Swapping residues in a minibinder against a DinB-like protein

The target, a DinB-like domain-containing protein from Chloroflexota: MSEDTREQLISKLETSQRQLTALLNSVADNQDWQPSPDAWSFRYQAAHLATVEKEAYWDRVTRIAAGENPHFEPYFNTGRDFSQHELGNSLREWAVTRRKIIDFVRSLPQEKITLTGTHDTFGTITVLDVLQGMLDHDREHLGELTQLVADCRTEVQHS

The starting binder, 74 residues long: PSPEDFTVEDVMRQQREGKALLAGGATAENSPEETVELARAMLEAARRPSIDVELRRVGRFLAERLLRRVAAAR

Structure prediction before any mutation:
């Protein structure tokens, strides 16, 4: 069961990353466009994806698999300054970290798949629960960015 | 655009309150109406694209449980 679930999650994560990458690349020339002053730009979106992967997801999967029984607080980037992060570079960094996570999880022996950590809100989580959270996170961004890209194109055409 | 600016700190304060209500069970001080109002505010915050997705997921998780608790008490 967990082996089938692991490979299914990995396949879905590869797909969601490709979809997000294609979408963000399609608006790279407008990476600083914002739908409103308090909304994220596409630059910020890409930097966020790369940063959460490295600082949260990689950390979570490796520490759970190491048997540390770690405790995690919710992760967030709001208020960080990503103005020096270029969208294309962020997407390349994200791809490197995502590949690293996927390769790490795919190679884990079965006994490490059952190890746990604790999330402040979601409770007891395994490595596979972290992967499911990554997928949910990707899908929320994908739905949101699909609309934002459409809005950006409409606004640019009318300017 | 809300007339009130919400910060990540405001979102986290709402979530701490919701967590405490869920943990408190019968000792919670909020009325059912106040609990529903908090849950609705947390769901509204979870729709803001300026709030990180993980915080939005946390808010929805807590709000759904608060609403289920109130519904079960009827």

The site combines target loops, which carry W40, P74 to T78 and H119 to F122, with helices that supply R60, D136, H137, E140, H141 and E144. The binder meets it mainly through helix 3 and the loop before it, with help from helix 1. All structures and outcomes here are computed, so each ranking reflects a predicted interface and no laboratory measurement. Each round makes swaps in the parent, the best design so far, and is compared with it.

What does L21V do in binder helix 1? Result: it ranks far worse, and the model cannot place the binder reliably. L21 has no lasting contact with the target, so the interface offers no explanation. Valine favors helices less than leucine does and may unsettle the binder's fold.

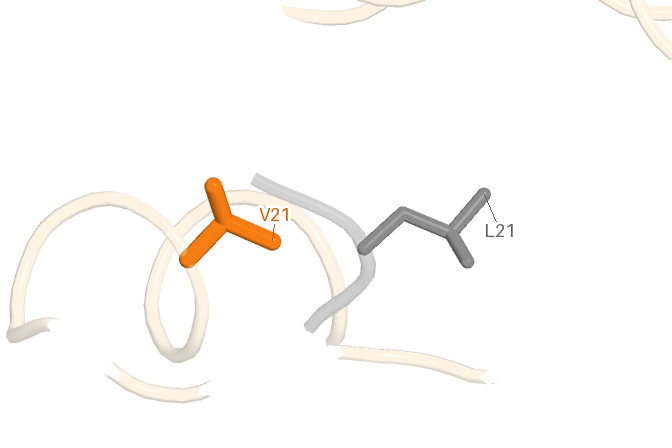
L21V laid onto the parent's pose, with the old side chain gray and the new one orange; target residues, blue in these close-ups, are too distant to appear here. The close-ups each come from a single predicted structure, whose polar contacts are dashed; the text goes by what most predictions agree on, which may be fewer bonds.

How does V53N/R56N fare in helix 3? Result: far worse, with no dependable pose. In the parent, V53 rests against target H137, E140 and H141, and R56 forms a salt bridge with target E144. Asparagine offers neither a nonpolar surface nor a positive charge, so either swap could be responsible.

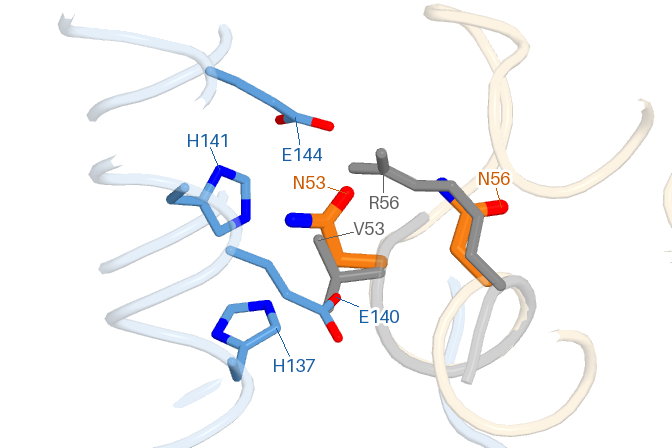
V53N/R56N with target H137, E140, H141 and E144.

What about E54D/R56V/R57V/L62I, all in helix 3? Result: the ranking falls steeply and the placement is uncertain. The parent's E54 pairs with target R60 and hydrogen bonds to target H119 and the Y75 backbone, links that a shorter aspartate may not reach. The valines cannot keep the salt bridges from R56 and R57 to target E144 and D136, and L62I reshapes a contact with target T121. The effects cannot be separated.

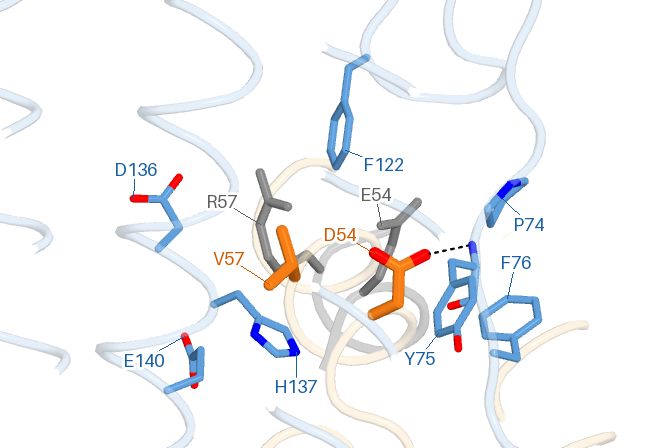
E54D and R57V with target P74, Y75, F76, F122, D136, H137 and E140.

Where does A41S, in helix 2, leave the design? Result: it ranks better and becomes the parent. Neither alanine nor serine here has a steady hold on the target, so contacts do not explain the gain.

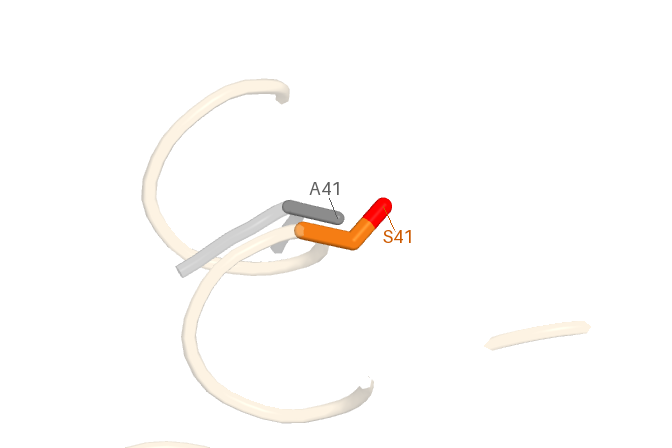
A41S, with no target residue near enough to draw.

What follows from M12Q/E54Q/L55V/R57V, in helices 1 and 3? Result: a far worse rank, without a trustworthy pose. Binder M12 and L55 both lie against target F76 in the parent, and the swaps make one polar and the other shorter. E54Q removes the charge facing target R60, while R57V removes the one facing target D136. Any of these might matter.

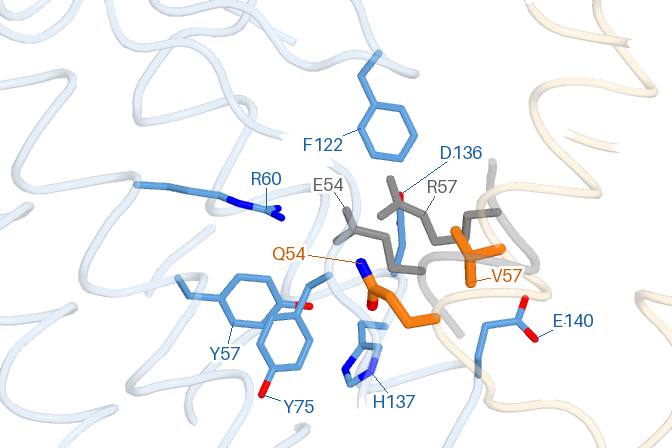
E54Q and R57V with target Y57, R60, Y75, F122, D136, H137 and E140.

How does V8T/S50T/V53Y/V58S compare? Result: it too ranks far worse, and no clear pose emerges. The parent's V8 touches target F76 and T78, and V58 sits against target P74, T121 and F122; both become polar. Tyrosine may crowd the target histidines beside binder position 53, while S50T alters a loop residue that only grazes the target.

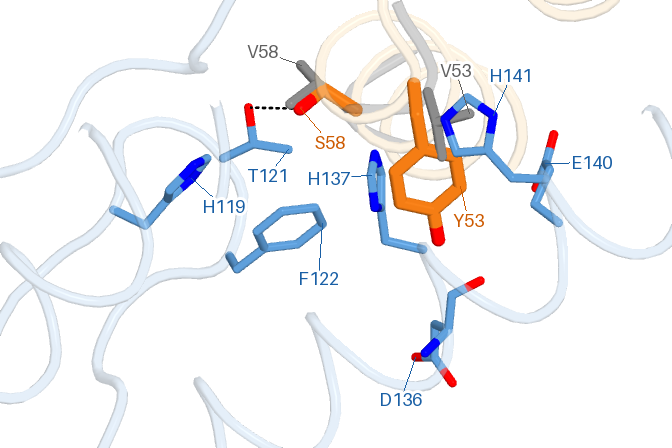
V53Y and V58S with target H119, T121, F122, D136, H137, E140 and H141.

What happens with P49R/D52Q/V53N/F61R, spanning the loop and helix 3? Result: the design ranks far worse and its position is unresolved. The parent's D52 hydrogen bonds to target N77 and T78, and the longer, neutral glutamine may not fit there. F61R replaces a ring lying against target T121 and F122 with a charge, V53 again turns polar, and the loop loses a rigid proline near target E144. No single cause stands out.

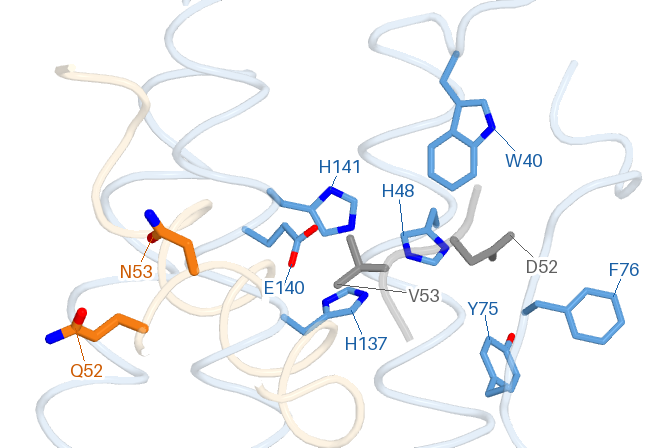
D52Q and V53N laid onto the parent's pose, with target W40, H48, Y75, F76, H137, E140 and H141.

And D52P on its own? Result: far worse, with no reliable placement. Binder D52 nestles against target W40 and F76 and hydrogen bonds to the backbone of N77 and T78. Proline has no carboxylate to accept those bonds and also constrains the loop. This lone swap shows that the position is sensitive, probably for one or both reasons.

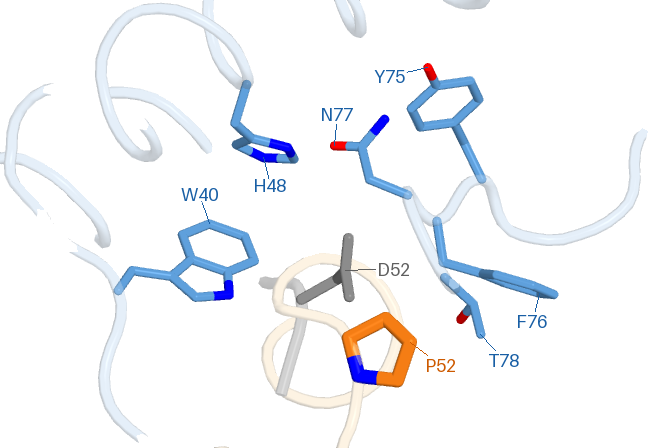
D52P with target W40, H48, Y75, F76, N77 and T78.

What comes of V8L/S50N, in helix 1 and the loop? Result: the pair ranks better and is carried forward. L8 keeps the contacts with target F76 and T78. Where S50 only brushed the target, N50 settles against A39 and W40 and makes hydrogen bonds with W40 that involve both backbones. Binder D52 also gains contact with target H48 and a backbone hydrogen bond to T78. A better anchored loop is a plausible reason, though the larger leucine may contribute.

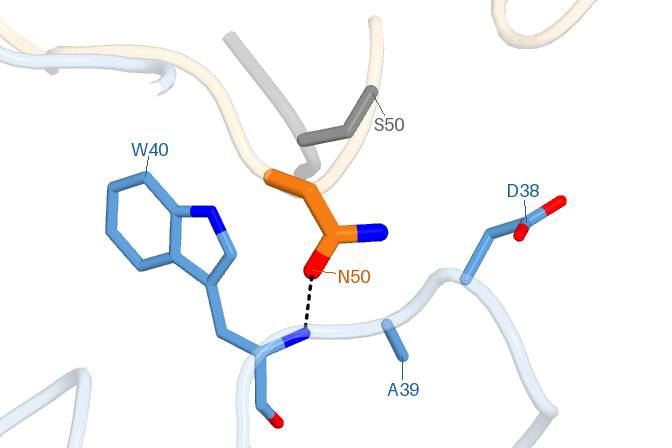
S50N with target D38, A39 and W40.

What is the effect of D5E, near the binder's N-terminus? Result: it ranks worse. Neither acid stays in contact with the target, and binder N50 even adds a hydrogen bond to the backbone of target D38. The contacts leave this decline unexplained.

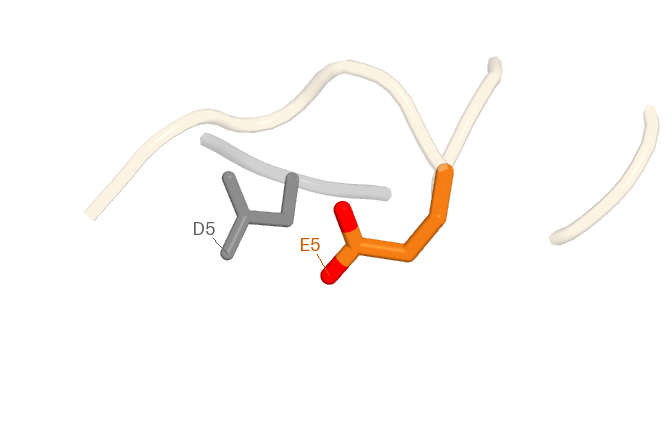
D5E, with the parent laid onto the new pose and no target residue in range.

How about E64R, a charge reversal in helix 3? Result: the rank is worse. Position 64 makes no steady target contact either way, but the binder's loop changes. N50 loses its packing against target W40 and a hydrogen bond to that residue's backbone, and D52 trades target H48 for W40. The cost may therefore be indirect.

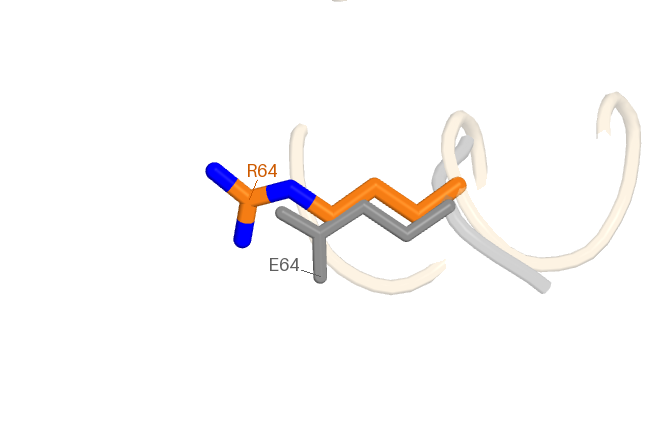
E64R, with no target residue close enough to show.

What does V53I/L55Y bring to helix 3? Result: it ranks far worse. I53 keeps the same target neighbors, and Y55 extends beyond F76 to target P74 and Y75, hydrogen bonding to the P74 backbone. However, binder N50 loses target A39, and D52 loses its packing with target H48 and N77. The added bulk may displace the loop, so new contacts need not mean a better design.

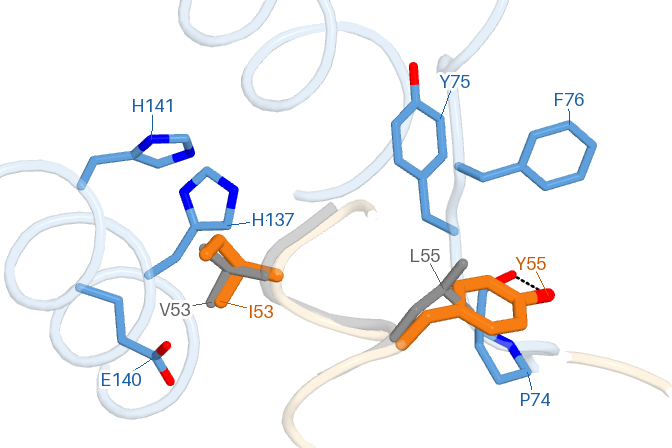
V53I/L55Y with target P74, Y75, F76, H137, E140 and H141.

How does I51V/D52V/V53K/F61Y turn out? Result: far worse, and the model settles on no convincing pose. Valine cannot supply the side-chain hydrogen bonds of D52 to target N77 and T78, and lysine puts a long, charged chain beside target H137 and H141. I51V trims a marginal contact, and F61Y adds a hydroxyl near target T121 and F122. The change at 52 is a likely contributor, but is not isolated.

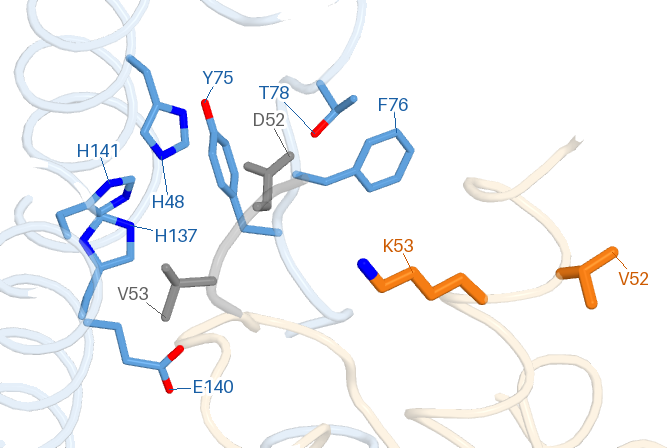
D52V and V53K laid onto the parent's pose, with target H48, Y75, F76, T78, H137, E140 and H141.

What about G18A/N50Q, in helix 1 and the loop? Result: this variant ranks worse. Position 18 stays clear of the target, while Q50 merely skims it and lacks the hydrogen bonds N50 made with target W40. Binder D52 shifts from target H48 to W40, L55 gains target P74, and R56 loses a salt bridge to target E140. Glutamine may be too long for this spot, although G18A could share the responsibility.

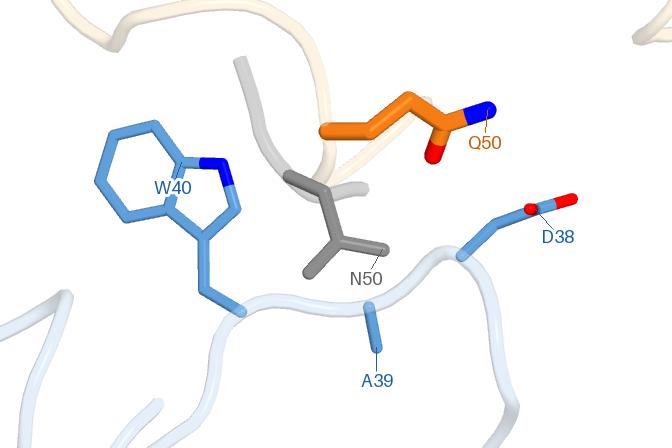
N50Q with target D38, A39 and W40.

Where does M12W, in helix 1, rank? Result: far worse than the parent. Tryptophan still meets target F76, and binder R57 gains packing against target D136, but D52 loses its packing with target H48 and N77. The large ring probably changes how the binder sits over the F76 loop.

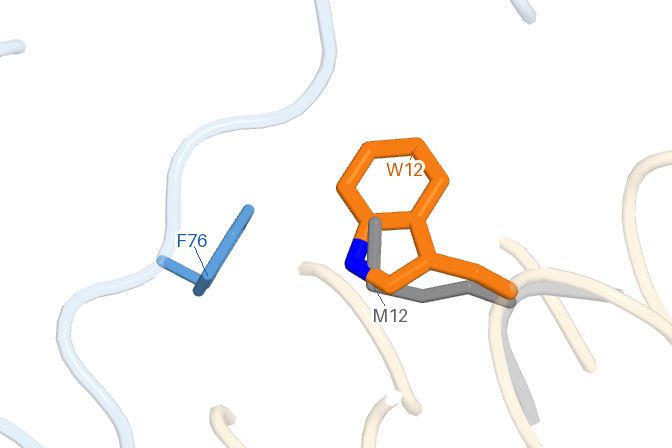
M12W with target F76.

What does F6Y/M12L/Q15N/R48N do across helix 1 and the loops? Result: it ranks better and takes over as parent. Only position 12 holds steady contact with the target, where leucine maintains the contact with F76. Binder P49, next to the new N48, now rests against target E144. A compact leucine or an adjusted loop could explain the gain, but no swap can be credited alone.

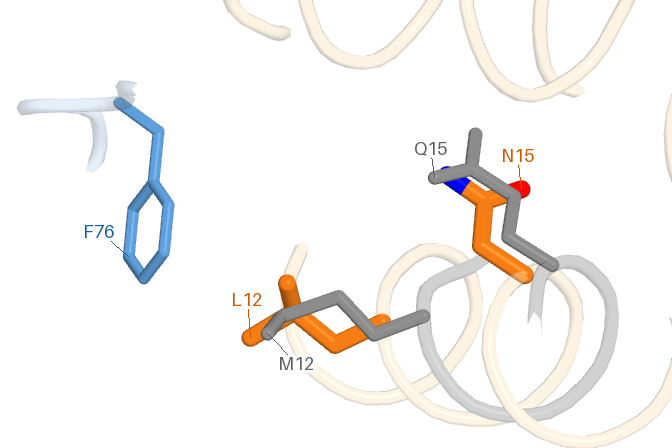
M12L and Q15N with target F76.

What difference does E44V make in helix 2? Result: the rank is about level, and the parent stays. Neither residue engages the target, which is consistent with so little change.

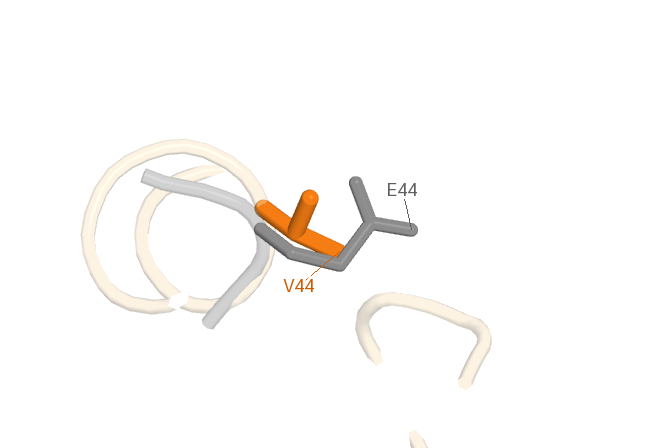
E44V, with no target residue within drawing distance.

The best design carries F6Y/V8L/M12L/Q15N/A41S/R48N/S50N. It ranks far better than the start, and its interface is predicted with confidence.

Its sequence: PSPEDYTLEDVLRQNREGKALLAGGATAENSPEETVELARSMLEAARNPNIDVELRRVGRFLAERLLRRVAAAR

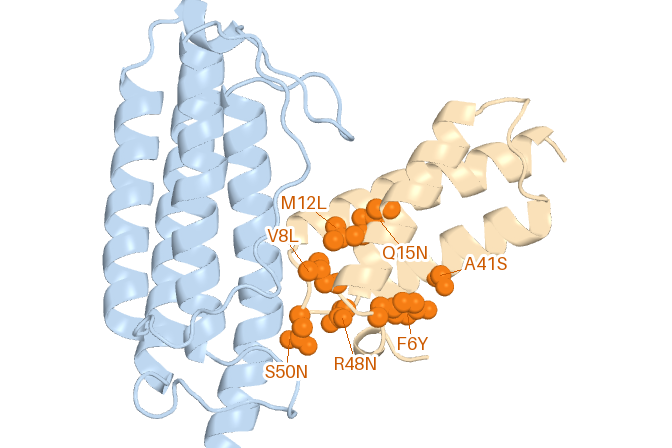
The final complex, with the target pale blue, the binder pale orange and side chains that differ from the start as orange spheres.

For this target, the predictions favor a well-seated loop ahead of helix 3. Aspartate at binder position 52 hydrogen bonds to target N77 and T78, and asparagine at 50 engages target W40. Around target F76, they favor medium-sized nonpolar side chains, with leucine at binder positions 8, 12 and 55.

Along helix 3, the favored design keeps a small valine at 53 against target H137 and H141, and nonpolar V58, F61 and L62 over the target's T121 and F122 region. Its charges complement the site: binder E54 faces target R60, binder R56 and R60 face the acidic patch of E140 and E144, and binder K19 pairs with target D120. Binder R57 lies against target F122. Many of these positions change only in groups, or never, so their individual importance is less certain.

The predictions argue against proline at 52, tryptophan at 12 and valine at 21. More tentatively, they disfavor extra bulk at 53 and 55, glutamine at 50, polar replacements for the nonpolar contacts and removal of the paired charges. Positions away from the interface also deserve care, since swaps there can move the ranking in either direction.